# Mutating a nanobody against a PPC domain-containing protein

The target is a PPC domain-containing protein from Flavobacteriales.

Target sequence: MVSVQDKASIVESLSDFVNNQHIQAGEVTGIGAVNEATLRFFTPSTKSYVDKTFKEQMEVTNISGNVSEVEGKPMLHLHITLGREDYTALAGHLLDAKIRGAAEFIFYPLNTKVVKTKNEEVGLNFYDFEK

Starting nanobody, numbered sequentially rather than by an antibody scheme: QVQLQESGGGLVQPGGSLRLSCAASGSIIIQNIMGWYRQTPGNQRELVATITRSGLTNYADSLKGRFTISRENAENTVYLQMNSLKPEDTAIYYCKYEEYGGDYGFLDYWGQGTQVTVSS

Structure prediction before any mutation:
Amino acid sequence: MVSVQDKASIVESLSDFVNNQHIQAGEVTGIGAVNEATLRFFTPSTKSYVDKTFKEQMEVTNISGNVSEVEGKPMLHLHITLGREDYTALAGHLLDAKIRGAAEFIFYPLNTKVVKTKNEEVGLNFYDFEK
Amino acid sequence: QVQLQESGGGLVQPGGSLRLSCAASGSIIIQNIMGWYRQTPGNQRELVATITRSGLTNYADSLKGRFTISRENAENTVYLQMNSLKPEDTAIYYCKYEEYGGDYGFLDYWGQGTQVTVSS
Repeated sequence: MVSVQDKASIVESLSDFVNNQHIQAGEVTGIGAVNEATLRFFTPSTKSYVDKTFKEQMEVTNISGNVSEVEGKPMLHLHITLGREDYTALAGHLLDAKIRGAAEFIFYPLNTKVVKTKNEEVGLNFYDFEK
Repeated sequence: QVQLQESGGGLVQPGGSLRLSCAASGSIIIQNIMGWYRQTPGNQRELVATITRSGLTNYADSLKGRFTISRENAENTVYLQMNSLKPEDTAIYYCKYEEYGGDYGFLDYWGQGTQVTVSS
């Protein structure tokens, strides 16, 4: 279990953790509270995206994602669900968020190397079990 | 969008040193890789070095030991220290920014390039 301090960046902190612990593959889950989050929406047909930053106090009800090896480096792929003050929710692909309170994560490392490679036709990464 | 501004190129004598810098601005995301590539006329761009935000580096085998990549994350700036320069290092040096977004992989952005000339 990993606890991340108030005012820290979630993605930066988790990236430091996987590097320091030499985690190349695994699952991560988490909860917490943030006052800023940036989400991305990707449109495969146009290979484009739109980013949006939300600056408000929110509850992280779920972070789910994984670590895999991309171009020889461990990379996080995270999605998030955020509860707002009015109890509505935001969700999407997480680029980063800033903790205001605390956040707690569980990593489940895998012993097997998991490599992603890009499919140039769609511009998306896929798991490559041949590597 | 991401914009890249290179600087530090120029004319240098063999055996000399140069330090290139590249500042990234715009919509910078945490999980990015920055790097340097170089190109001579009539040839493809070739890798020089890359560095992740956490400091993981990758170098072209032939350049390891003479060139050192580093970065300053607070300013989103990457540096290339080039030592013991040789005439064959003469090229246009391009900064590259790659952002990783999971599902869609990497999006690449290139600088305009900076000329390095090592005169005999």

All structures and effects below are computed predictions, and no binding has been measured.

## CDR2 and the target helix

My guess from the prediction is that S54Q strengthens binding over the starting design. In CDR2, S54 only grazes N19 on the target's helix. Glutamine packs against S15 and N19 of that helix and hydrogen-bonds to D16, so the longer polar side chain seems to bridge a gap that serine leaves open. This variant becomes the reference.

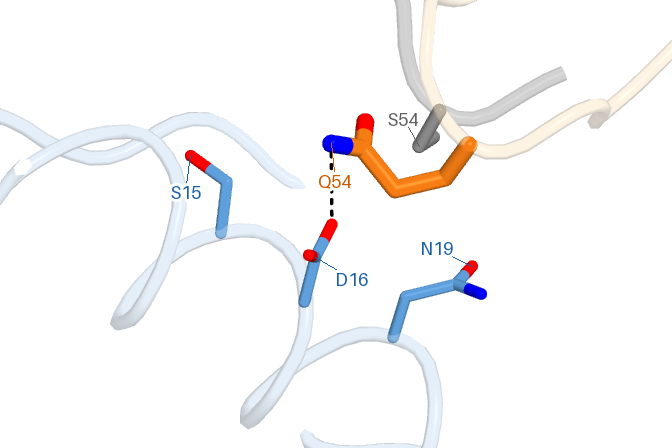
S54Q beside target S15, D16 and N19, with the old side chain gray, the new one orange and target residues blue. Dashes in these pictures mark polar contacts in a single prediction; some don't hold up in repeat predictions, and the text doesn't count them.

## CDR1 and CDR3

Y100G+Y104K+L107F: a much worse predicted binder. In the reference, these CDR3 residues lie on the target's strands, Y100 against V70 and M75, Y104 against F42 and L107 against Y49. The variant has no reliable docked arrangement. Losing both tyrosine rings may remove needed nonpolar surface, but the mutations cannot be judged separately.

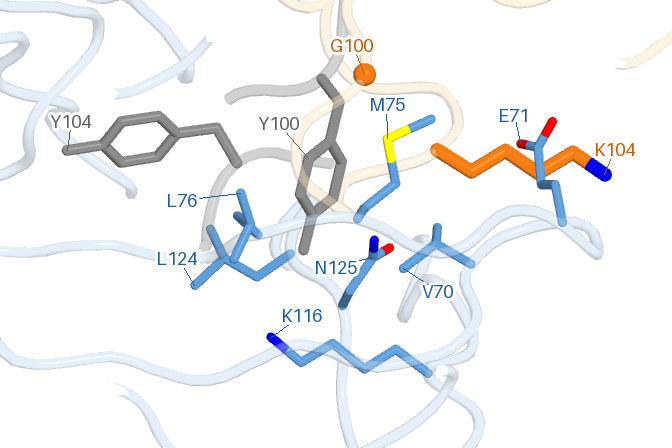
Y104K and Y100G laid onto the earlier pose, near target V70, M75, L124 and N125.

The next variant modeled is Q31N+R53K+Y100E, and it appears to impair binding severely. Q31 in CDR1 packs against the target's V11 and L76 and hydrogen-bonds to the L76 backbone, while R53 in CDR2 forms a salt bridge with target E12. Their shorter replacements may not reach, and glutamate at 100 would bring charge to a nonpolar patch. These remain guesses, since the model cannot place the variant with confidence.

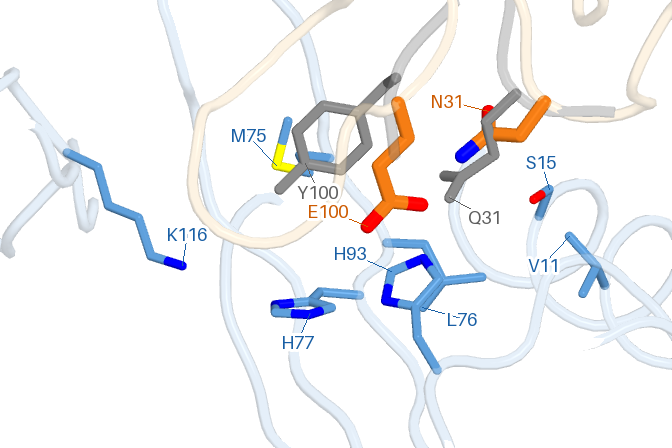
Y100E and Q31N, with target V11, M75, L76 and H77.

With I30T+G101E+G105M, affinity for the target will probably increase. In CDR1, threonine keeps isoleucine's packing against target V11, E12 and D96, and adds a hydrogen bond to D96. In CDR3, G101 offers only a backbone hydrogen bond to target H93, whereas glutamate bonds to H93 and packs against L95. G105 just brushes target N125, but methionine lies against F42, K47, Y49 and G123, with a backbone hydrogen bond to Y49.

Binder I29 loses its packing on target L95, and F106 trades target E71 for N125. Each mutation adds plausible contacts, so none takes sole credit. All three carry forward in the new reference.

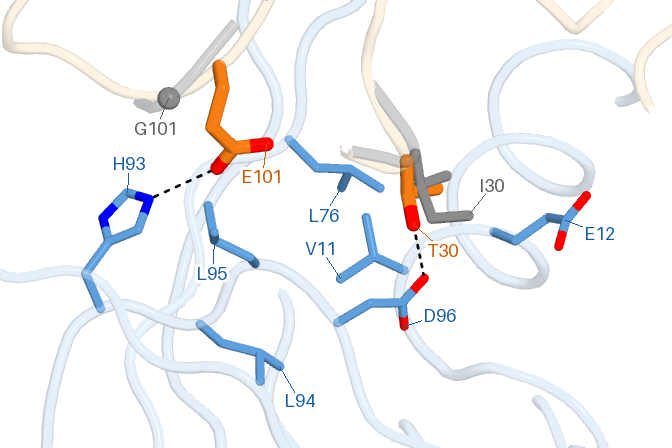
I30T and G101E among target V11, E12, H93, L95 and D96.

## CDR2 beside the target's lysine

Due to T52I, the predicted interaction is undermined. Threonine and isoleucine both pack against target K73, so the local contact does not explain the drop. Elsewhere, binder T30 loses its packing on target D96 and Y100 its packing on V70, although R53 gains contact with target E12 and Y104 with R40. The bulkier residue may slightly disturb the fit. T52 stays.

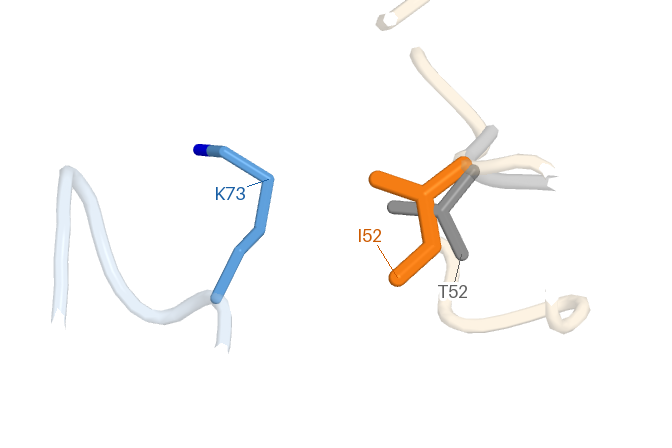
T52I next to target K73.

## CDR3 and its neighbors on the target's strands

I expect E101L to weaken binding greatly. Glutamate hydrogen-bonds to target H93 and packs against L95, while leucine does neither and rests against R40. Binder F106 also leaves target V70 and N125 for G123. Both glycine and glutamate at 101 bond to H93, which suggests that this link helps seat the loop.

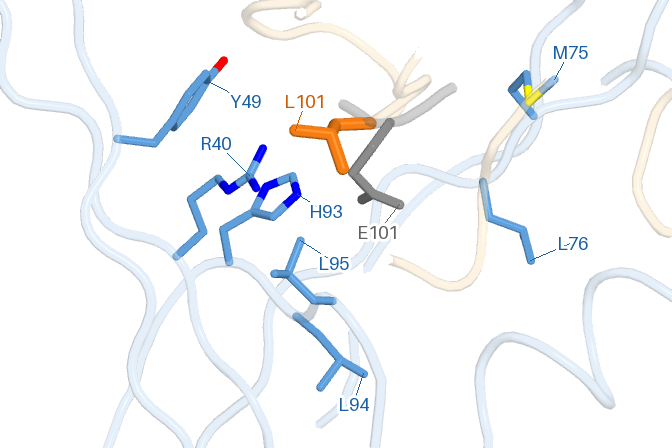
E101L with target R40, H93 and L95.

E99L+E101P+D103Q: a far worse binder in the prediction, with no dependable pose. In the reference, E99 forms a salt bridge with target R40, E101 bonds to H93, and D103 bonds to H77, pairs with K116 and meets N125 backbone to backbone. The variant removes all three negative charges, and proline also constrains the loop. Any of these changes could contribute.

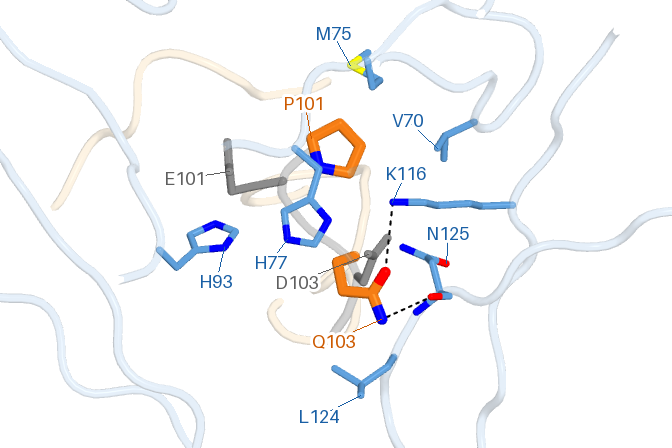
D103Q and E101P near target H77, H93, K116 and N125.

Modeled next is Q54Y+Y104R+F106L, which appears to impair binding badly. Tyrosine at 54 retains glutamine's contacts with the target helix and adds a hydrogen bond to the D16 backbone. CDR3 fares differently. Y104 packs against target F42, Y49 and L124, but arginine only skims G123, L124 and N125. F106 covers target V70, M75, K118 and N125, but leucine sits against Y49.

The nanobody shifts, gaining contacts with target E71 and H77, while T30 loses target D96 and E101 loses L95. The missing CDR3 rings are a plausible cause, though the variant does not isolate them.

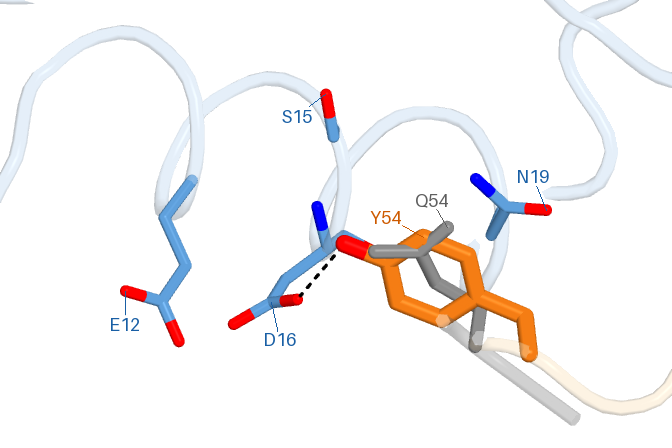
Q54Y against target E12, S15, D16 and N19.

With T30N+Y100R+D103V, affinity will probably fall sharply. In the reference, T30 bonds to target D96, and Y100 packs against V70, K73, P74 and M75 while hydrogen-bonding to the V70 and K73 backbone. Arginine would put positive charge near target K73, and valine cannot reproduce D103's side-chain bonds to target H77 and K116. No trustworthy pose emerges to test either explanation.

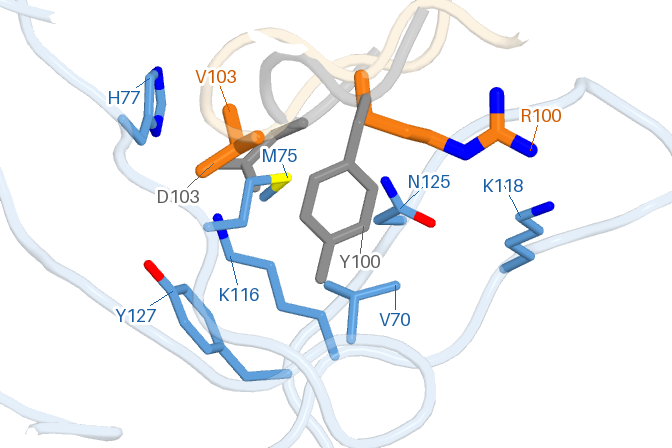
D103V and Y100R laid onto the earlier pose, near target V70, M75, H77 and K116.

Under Y104F, the predicted interaction is essentially undisturbed. Tyrosine packs against target F42, Y49 and L124. Phenylalanine keeps the F42 packing and makes backbone hydrogen bonds to Y49 and N125, while binder E101 gains packing on target H93. The hydroxyl therefore seems dispensable when the ring remains. The reference keeps Y104.

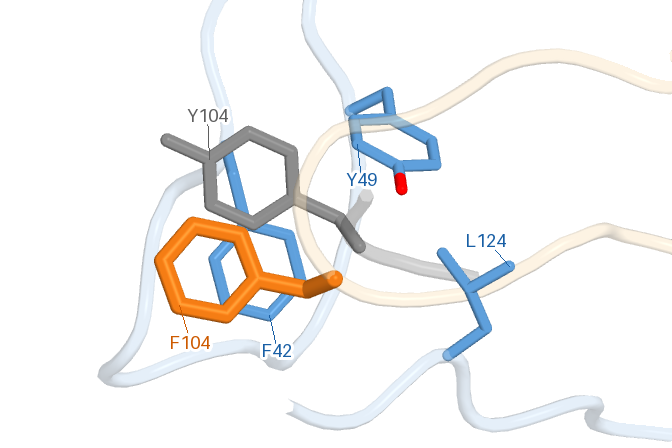
Y104F with target F42, Y49 and L124.

My guess is that D103Q leaves predicted binding about unchanged. Glutamine still packs against target H77, but gives up aspartate's hydrogen bond to it, the salt bridge with K116 and the backbone bond with N125. Those contacts evidently matter less than they look, and D103Q by itself is unlikely to explain the collapse of E99L+E101P+D103Q. The reference keeps D103.

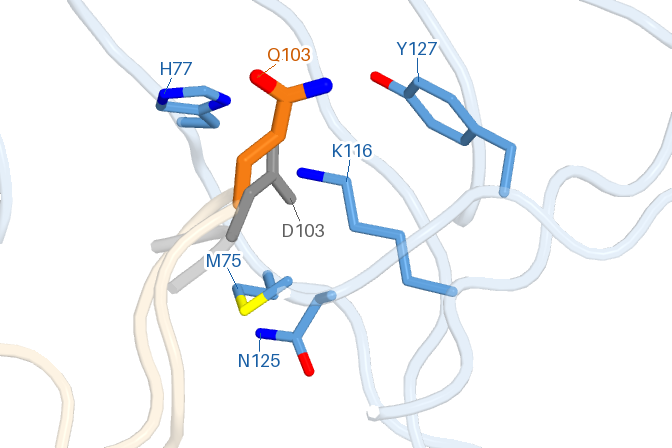
D103Q near target H77, K116 and N125.

Y100V: a much worse predicted binder. Tyrosine spans target V70, K73, P74 and M75, whereas valine hardly reaches M75 and has no hydroxyl to bond with the target backbone. The pose shifts, with binder M105 losing target F42 and F106 losing N125. With the rest of CDR3 as it stands, the ring appears to brace the loop.

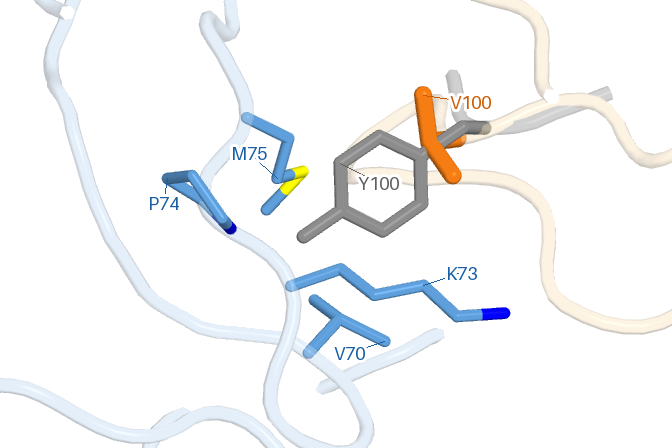
Y100V beside target V70, K73, P74 and M75.

The model next takes Q54S+Y100H+E101L, which appears to impair binding heavily and yields no credible pose. Serine undoes the favorable extension toward the target helix, and leucine repeats a mutation that is damaging alone. Histidine is shorter than Y100 and may not reach the backbone of target V70 and K73, but its own effect cannot be read here.

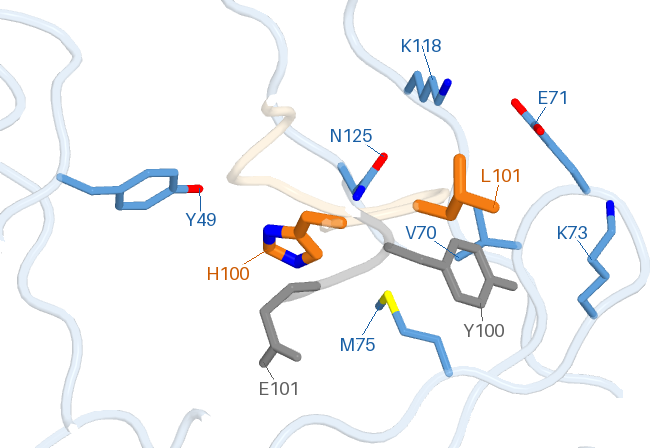
Y100H and E101L laid onto the earlier pose, near target Y49, V70, K73 and M75.

With Y100V+E101D+D103E, affinity will probably increase. Valine keeps only the target M75 contact from tyrosine's broad footprint. Aspartate at 101 preserves the links to target H93 and L95, adding packing on H93 and a backbone hydrogen bond to R40. Glutamate at 103 leaves target K116 and N125, but its hydrogen bonds now reach H79 and H93 as well as H77, and its backbone bonds to Y49. Binder I33 loses its contact with target K73.

Since Y100V alone is strongly unfavorable, one or both acid swaps apparently compensate, perhaps by anchoring CDR3 on the histidines. Depending on protonation, these can donate hydrogen bonds to carboxylates. This variant becomes the reference.

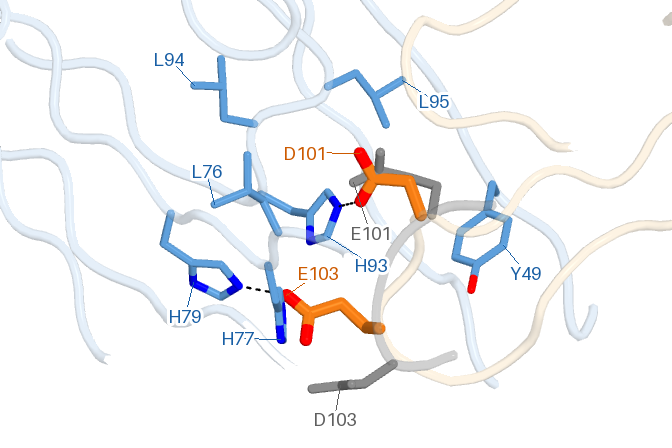
D103E and E101D among target Y49, H77, H79, H93 and L95.

## The CDR2 charge and the edge of CDR1

Due to R53D, the predicted interaction is severely undermined, and the model finds no convincing pose. Arginine forms a salt bridge with E12 on the target helix. Aspartate removes that partner and puts a negative charge near a helix that also carries D16, so repulsion is a likely cause.

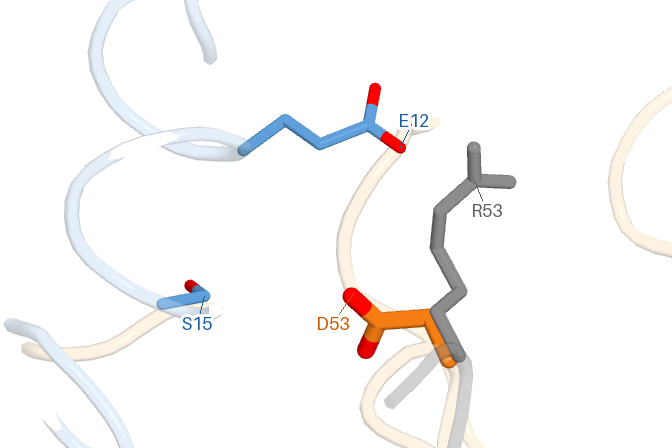
R53D laid onto the earlier pose, beside target E12 and S15.

I expect I29F to weaken binding greatly. In CDR1, I29 makes only glancing contact with target R40 and L95, yet the variant has no reliable pose. The old contacts do not explain so large an effect, though the ring might crowd the interface or reshape the loop. I29 stays.

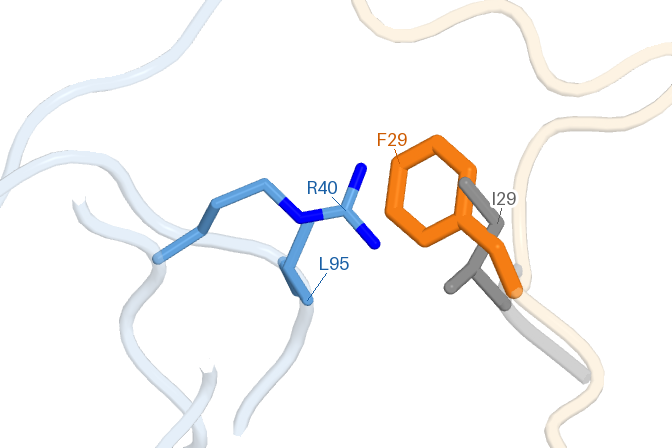
I29F near target R40 and L95.

## What the target wants

The best design carries I30T+S54Q+Y100V+G101D+D103E+G105M relative to the start. It is predicted to bind far better, with a confidently modeled interface.

Final sequence: QVQLQESGGGLVQPGGSLRLSCAASGSIITQNIMGWYRQTPGNQRELVATITRQGLTNYADSLKGRFTISRENAENTVYLQMNSLKPEDTAIYYCKYEEVDGEYMFLDYWGQGTQVTVSS

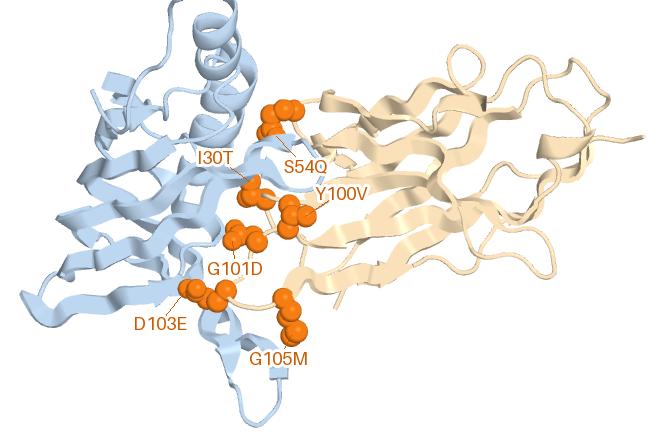
The final complex, with the target pale blue, the binder pale orange and side chains that differ from the start as orange spheres.

At the target helix, the predictions favor a positive residue at binder position 53, facing E12, and a long polar one at 54, reaching S15, D16 and N19. In the best design, T30 and Q31 both pack against target V11 and hydrogen-bond to D96 and the L76 backbone, respectively.

On the strands, they favor an acidic CDR3, with E99 paired to target R40, D101 bonded to H93, and E103 reaching H77, H79 and H93. Nonpolar packing surrounds these bonds: an aromatic ring at 104 and methionine at 105 on target F42, M105 and L107 on Y49, and F106 on V70. Position 100 covers target M75 and depends on its neighbors, since valine is disfavored beside E101 and D103 but accommodated beside D101 and E103.

The predictions argue against a negative charge at 53, leucine at 101, phenylalanine at 29 and, less strongly, isoleucine at 52. Variants that strip several CDR3 rings or acids at once also fare poorly, whereas the Y104 hydroxyl and the salt bridge to target K116 each appear expendable.